Reading a Designed Binder Against a BlaI/MecI/CopY Family Regulator

The target is a transcriptional regulator of the BlaI/MecI/CopY family from Bacillota, and the sequence shown may be one domain of it. Well-known members of this family are repressors that control resistance to beta-lactam antibiotics.

Target sequence: MKIEELPITELTIMKIIWDADRPMQLADIYAQTKDVYNKKWQYQTVSTYIRSLVRRGFLHMKQAGRAYDYTPAISEEAYLESIMGYMADFWGKKSLLCLASNLRENEQLTDEEIREIEEILDESEQQ

The site is built mostly from helices. One part, around I8, L11, T12, K15 and Y37, mixes greasy surface with a positive charge. Next to it runs a helix carrying E76, L80, I83, M84, M87, F90 and W91. Beyond lie a greasy pocket lined by L96, L99, A100 and L103, and an acidic helix with E112, E113, E116, E119 and E123.

The binder is a minibinder of 63 residues whose two helices both touch the target. Helix 1 carries many arginines, and helix 2 runs from about P45 to F60.

Starting design: MSRRERRRRAILRFLEIIAIILSRLIEAIEESGNFSGIDPKIYAPLSRSLNFLQNLLRIFFPR

In silico complex, binder last:
């Protein structure tokens, strides 16, 4: 399954929601853009990014009283795995596997990390 | 540590190392000036990939 590549602005919103590991509301998300990422976005701008993410299938929106709860529809790991797929499409799976093998030999990555990378690349090829 | 967290960590470390490698490659190309034979269609995507990875990693590693 191919996941759309997000602009950095919307990815920032997703990271806030992924880190919360709980439903978040617009006001909480807005506060995090300022407090964690030092963004100078207006409230309405954050609202617009959130609506875009809902429309594109990255967030679930559920009414919770007078406000909406937002939860991830696409997990952080699924998004990161899709990035590996884009890298494999662009650079070649064999090239990435060769790099991973060299990093293993130089002890830059553990055997476990290499196995995870190999599994992700194999899964991306199967689509 | 969960399987989800192991995968997340593995991907991010791999992408971080790729970004370092790309950065050093691009610096070598820029400093040498002797890579005049490098196809612009190859060099531009390298620079774009590095910018994308650096921006992504800044979000996941804000420090």
């Amino acid at each position: 399954m191919k996941i759309e590549e997000l602009p950095i602005t919307e990815l920032t919103i997703m990271k806030i929601i992924w880190d919360a590991d709980r439903p978040m509301q617009l006001a909480d998300i807005y506060a995090q853009t300022k407090d964690v990422y030092n963004k100078k976005w207006q409230y309405q701008t954050v609202s617009t990014y959130i609506r875009s993410l809902v429309r594109r299938g990255f967030l679930h929106m559920k009414q919770a009283g007078r406000a909406y709860d937002y939860t991830p529809a696409i997990s952080e790991e699924a998004y990161l795995e899709s990035i590996m797929g884009y890298m494999a499409d662009f650079w070649g799976k064999k090239s990435l596997l060769c790099l991973a093998s060299n990093l293993r030999e130089n002890e830059q990555l553990t055997d476990e990390e290499i196995r995870e990378i190999e599994e992700i690349l194999d899964e991306s090829e199967q689509q | 540590m969960s399987r989800r967290e192991r995968r997340r960590r593995a991907i991010l470390r791999f992408l971080e190392i790729i970004a370092i490698i790309l950065s050093r490659l691009i610096e070598a190309i820029e400093e040498s000036g002797n890579f005049s034979g490098i196809d612009p269609k190859i060099y531009a995507p390298l620079s774009r990939s590095l910018n994308f990875l650096q921006n992504l990693l800044r979000i996941f590693f804000p420090r």

All structures and binding effects here come from computer prediction, not from experiment. Each variant is compared with the template, meaning the best design so far.

1. Q: In the starting template, L12 on helix 1 touches the target's L80, and L56 on helix 2 touches L11 and I83. What does the variant L12R/L56I do? A: It is expected to make almost no difference, so the template stays. R12 finds no steady partner, and I56 keeps I83 but loses L11. Elsewhere, R9 gains a salt bridge with E113, which may offset the losses.

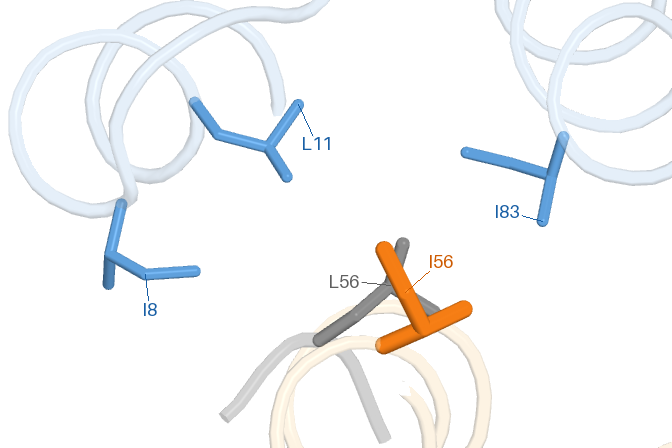
The L56I swap, with the old side chain in gray, the new one in orange and the target's I8, L11 and I83 in blue. Only one of the repeated predictions is pictured each time, with dashes for its possible hydrogen bonds; only those that persist from model to model count as bonds in the text.

2. Q: I11 on helix 1 lies against L80, E81, M84 and I120. I59 on helix 2 lies against I8, L11, T12, K15 and Y37, and its backbone hydrogen-bonds to Y37. What happens with I11Y/I59Q? A: This variant is expected to hurt badly, and the template is kept. The model no longer places the binder reliably, so there are no new contacts to read. Polar Q59 probably suits that largely greasy patch poorly, but the two swaps can't be separated.

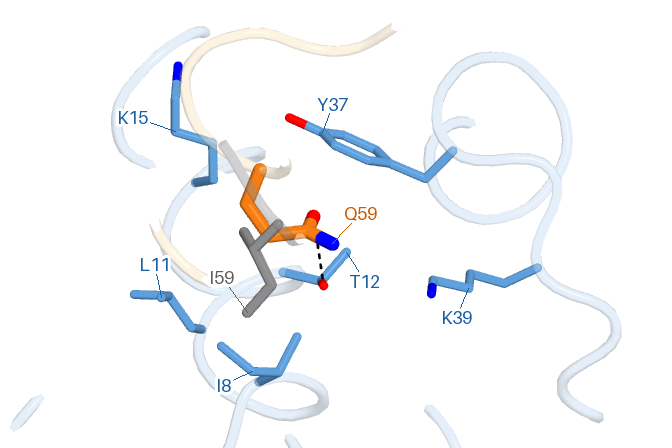
The I59Q swap near the target's I8, L11, T12, K15, Y37 and K39.

3. Q: R6 pairs with the acidic E112 and E116, while L15, further along helix 1, touches I83. What does R6K/L15R do? A: Again the variant is expected to hurt badly, with no dependable placement, and the template is unchanged. K6 keeps the positive charge, whereas R15 puts a charge where a greasy side chain was, so L15R is the likelier culprit. That is an inference, since neither swap is tried alone.

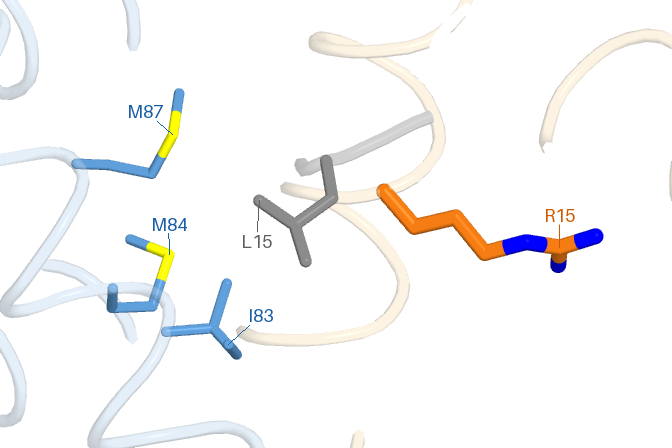
The L15R swap, with the variant laid onto the earlier design's pose, near the target's I83, M84 and M87.

4. Q: F52, midway along helix 2, rests on E5 and I83. What if it becomes the small, polar T, as F52T? A: Little change is expected, and the template stays. T52 loses I83 but still touches E5 and now hydrogen-bonds to it. That new polar contact may make up for the lost greasy one.

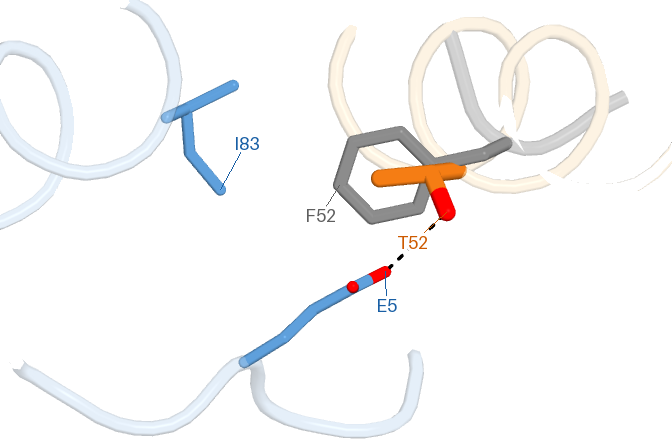
The F52T swap beside the target's E5 and I83.

5. Q: F60, near the end of helix 2, covers K15, E76 and L80. The next variant is L56I/F60P. How does it fare? A: It is expected to hurt badly; the binder loses its reliable placement and the template is retained. L56I also appears in trial 1, where the pair made little difference, so suspicion falls on F60P. Proline fits poorly within a helix and lacks the aromatic ring, though the pairing leaves some doubt.

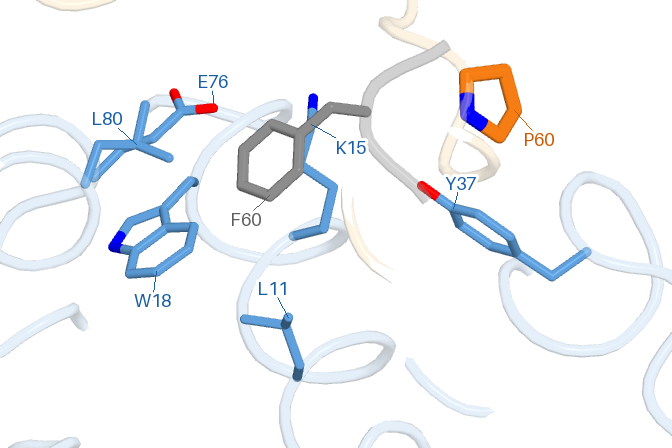
The F60P swap, with the variant laid onto the earlier design's pose, near the target's L11, K15, W18, Y37, E76 and L80.

6. Q: F14 on helix 1 fills the greasy pocket, touching M84, L96, L99, A100, L103, L109 and I117. What does a larger ring do, in F14W? A: The swap is expected to hurt, so F14 remains in the template. W14 keeps M84 and L96 but trades the other contacts for M87, A88, I120 and L121. The likely reason is size: tryptophan may be too bulky for the place phenylalanine fills.

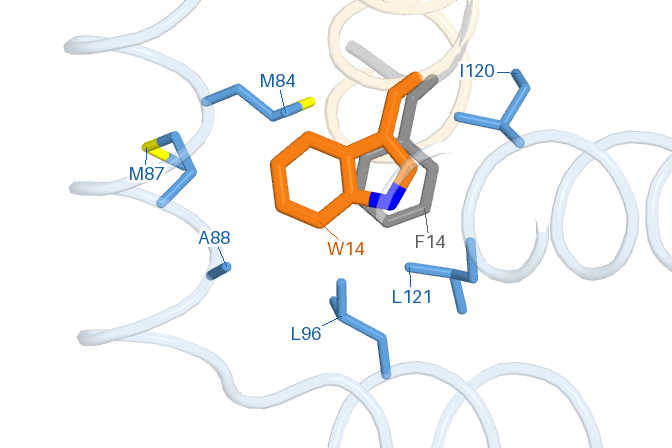
The F14W swap, with the old binder laid onto the new pose, near the target's M84, M87, A88, L96, I120 and L121.

7. Q: I17 on helix 1 touches L103, Q108 and L109, and F52 is as described in trial 4. What does I17H/F52Y do? A: This variant is expected to help, and it becomes the new template. H17 keeps L103 and Q108 but drops L109. Y52 gives up I83, keeps E5 and gains I8, and its side chain hydrogen-bonds to the backbone of L6 and to Y79. A ring that can also hydrogen-bond probably suits this mixed surface, though the share owed to H17 is unknown.

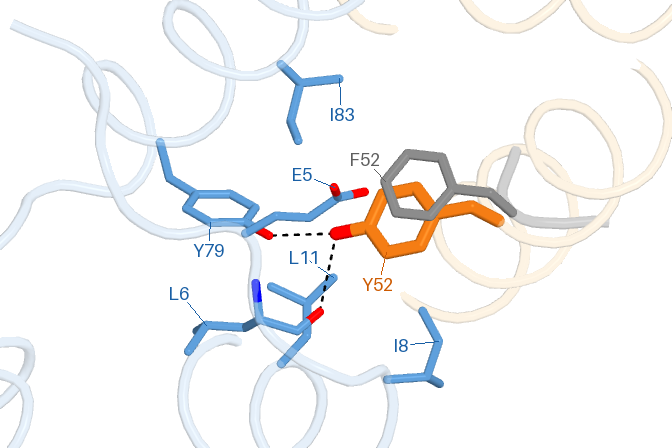
The F52Y swap near the target's E5, L6, I8, L11, Y79 and I83.

8. Q: In the new template, R9 only grazes E113, and A10 touches E113 and I117. R13 pairs with E113, rests on L109 and hydrogen-bonds to the backbone of Q108. What follows from R9M/A10G/R13S? A: The variant is expected to hurt, and the template holds. M9 has no steady contact, while G10 and S13 keep only faint ones. Losing positive charge beside the acidic E113 is a plausible cause, but three swaps arrive together.

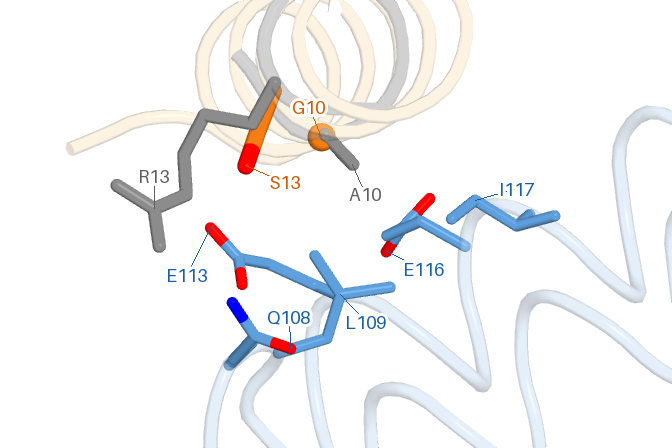
The R13S and A10G swaps near the target's Q108, L109, E113, E116 and I117.

9. Q: What if R13 keeps its charge but changes shape, as R13K? A: Hardly any effect is expected, and the template stays with R13. K13 still pairs with E113 and touches L109, but loses the hydrogen bond to the backbone of Q108. Positive charge appears to be the feature that counts most here.

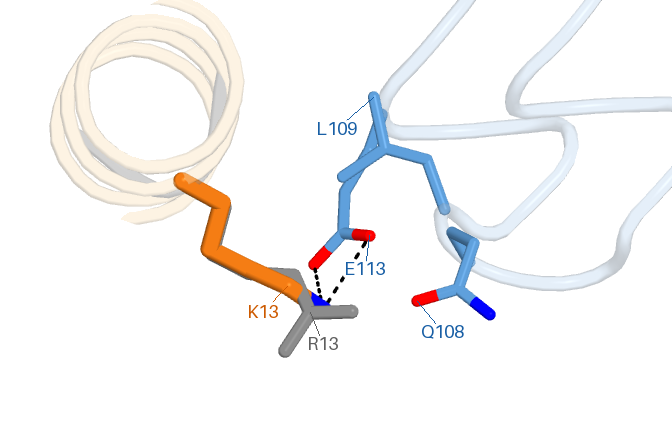
The R13K swap near the target's Q108, L109 and E113.

10. Q: R7 forms salt bridges with E77, E81, E116, E119 and E123. L15 touches I83 and M84, and I21, near the end of the helix's contact face, touches L99. What does R7K/L15G/I21K do? A: It is expected to hurt, so none of the three is carried forward. K7 pairs only with E77 and E81, G15 reaches nothing steadily, and K21 still touches L99. The lost salt bridges and the lost greasy contact could each contribute, and this variant can't rank them.

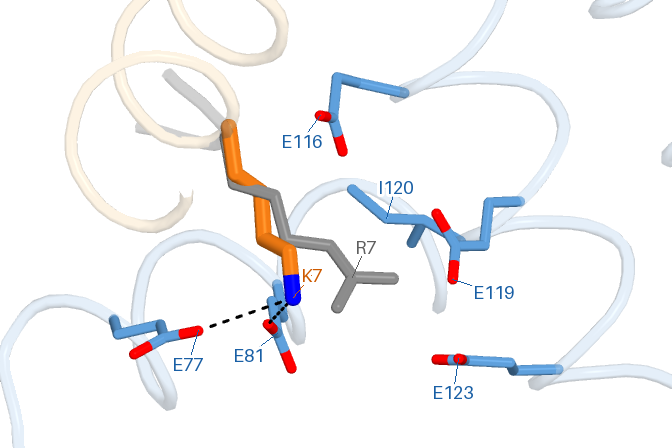
The R7K swap near the target's E77, E81, E116, E119, I120 and E123.

11. Q: F60 now touches K15, W18, E76 and L80. What does F60W do? A: The swap is expected to help, and W60 joins the template. It keeps all four contacts, adds L11 and hydrogen-bonds to E76. A larger ring with a polar group probably makes fuller use of this patch, where greasy and charged residues sit side by side.

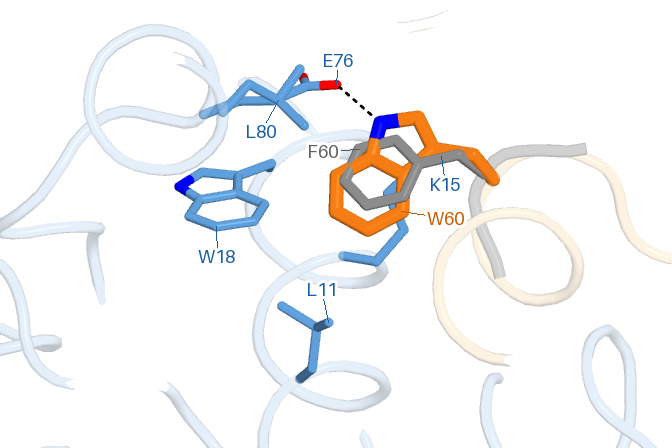
The F60W swap near the target's L11, K15, W18, E76 and L80.

12. Q: At the start of helix 2, P45 touches F90, and S49, one turn on, has no steady contact. What does P45A/S49D do? A: It is expected to help, and both swaps enter the template. A45 touches F90 and W91, and D49 hydrogen-bonds to W91. Nearby, I42 also gains contact with F90 and W91. The new hydrogen bond is a reasonable explanation, but the two swaps are not tested apart.

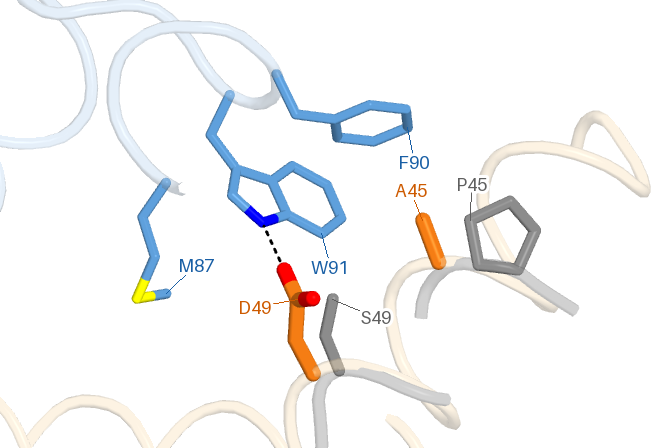
The P45A and S49D swaps near the target's M87, F90 and W91.

13. Q: The template has L12 on L80, L56 on L11 and L80, and W60 in the patch described in trial 11. How does L12E/L56V/W60N do? A: Badly: the variant is expected to hurt a great deal, and the template is untouched. E12 has no steady contact and V56 touches only I83. N60 keeps L80 and the hydrogen bond to E76, but loses L11, K15 and W18. Small, polar N60 is probably a large part of the loss, though the blame can't be divided with certainty.

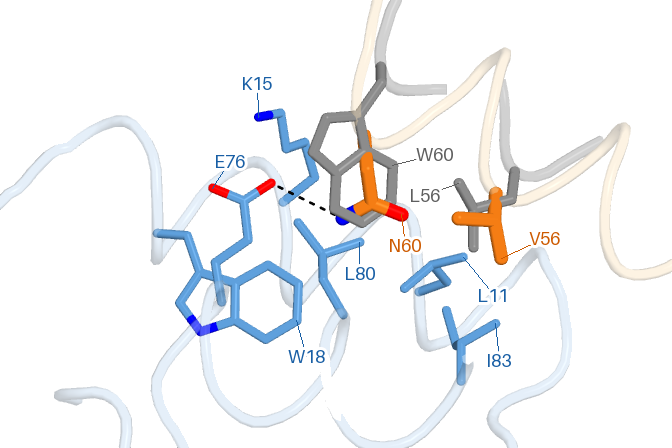
The W60N and L56V swaps near the target's L11, K15, W18, E76, L80 and I83.

14. Q: What about F14M/A45L/R48E, where R48 has no steady contact in the template? A: The result is expected to be about even, so the template does not change. M14 keeps M84, L96, L99, A100 and I117 but loses L103. L45 keeps F90 and loses W91, and E48 touches nothing steadily. Methionine is greasy too, which may be why the pocket tolerates it.

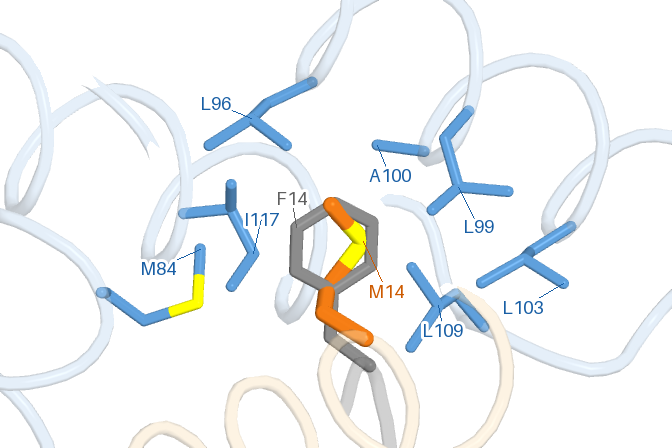
The F14M swap near the target's M84, L96, L99, A100, L103, L109 and I117.

15. Q: R63 is the binder's final residue, in a loop beyond helix 2. What does R63N do? A: No real change is expected, and the template keeps R63. Neither side chain has a steady contact with the target, which fits the flat result.

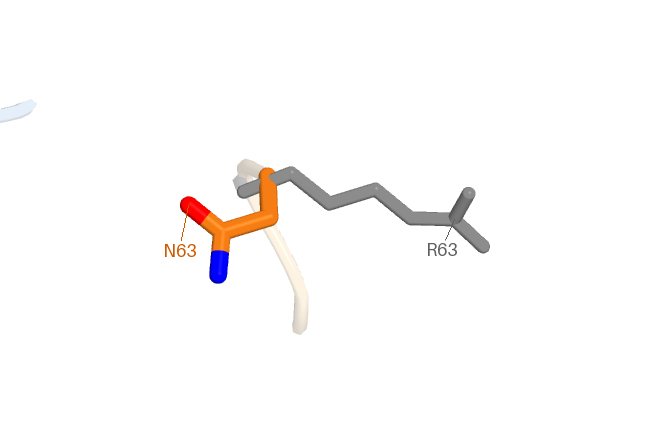
The R63N swap, with no target residue close enough to be drawn.

16. Q: On helix 2, L46 touches W91 and L53 touches M87. What does L46A/L53I/R63N do? A: The variant is expected to help, and all three swaps enter the template. A46 still touches W91 and I53 still touches M87, while L22 gains W91 and D49 gains M87. Since R63N alone did next to nothing, the gain more likely comes from L46A, L53I or both. The contacts do not fully explain it.

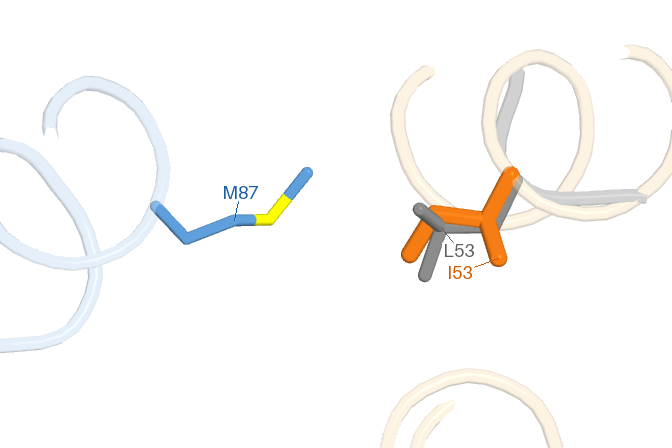
The L53I swap beside the target's M87.

17. Q: L22 touches W91, D49 touches M87 and hydrogen-bonds to W91, and Y52 has regained I83 while keeping E5, I8 and its two hydrogen bonds. What does L22F/D49N/Y52L do? A: It is expected to hurt, and the template stands. F22 still touches W91, and N49 keeps the hydrogen bond but loses M87. L52 keeps E5 and I83 but loses I8 and both hydrogen bonds. Those lost bonds are a likely cause, though the swaps come as a set.

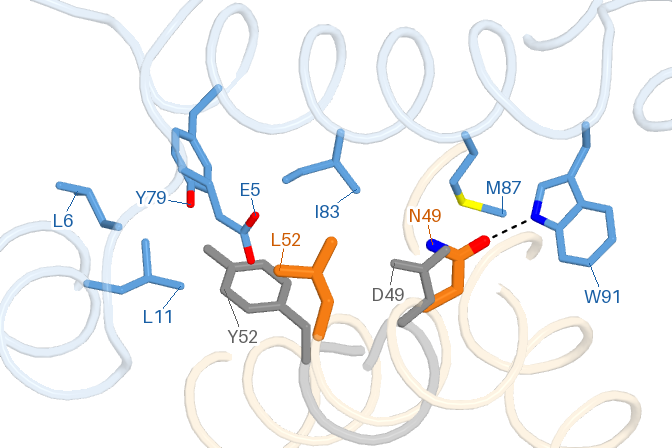
The Y52L and D49N swaps near the target's E5, L6, L11, Y79, I83, M87 and W91.

The best design overall is therefore the template set in trial 16. It carries I17H, F52Y, F60W, P45A, S49D, L46A, L53I and R63N, and it is expected to bind far better than the starting design.

Final design: MSRRERRRRAILRFLEHIAIILSRLIEAIEESGNFSGIDPKIYAAASRDLNYIQNLLRIWFPN

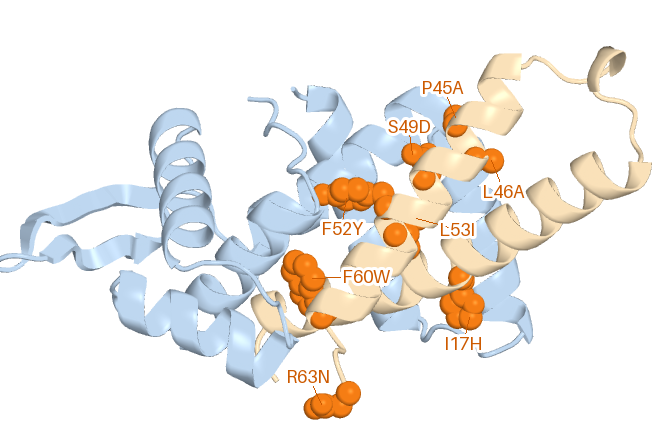
The whole final complex, with the target in pale blue, the binder in pale orange and the side chains that differ from the start as orange spheres.

What does this target want from a binder? The predictions favor positive charge on the face of helix 1 that meets the acidic helix. R3, R6, R7, R9 and R13 all form salt bridges there. Lysine serves about as well at position 13, but at 6 and 7 it was tried only alongside other swaps.

The pocket around L96, L99 and A100 favors F14. Tryptophan is predicted to be worse, and methionine looks tolerable. Greasy residues also seem to suit positions 11, 15 and 59, although every replacement there came in a group.

On helix 2, the predictions favor rings that can also hydrogen-bond: Y52 near E5, L6 and Y79, and W60 near K15 and E76. W60 has the clearest support, because F60W was tried alone. Around F90 and W91, small A45 and A46 with a polar D49 appear to work well, though their separate shares are unknown.

The things to avoid are proline or a small polar residue at 60, charge or glycine at 15, and loss of positive charge near E113, with some doubt wherever swaps were combined. Position 63 appears free to vary.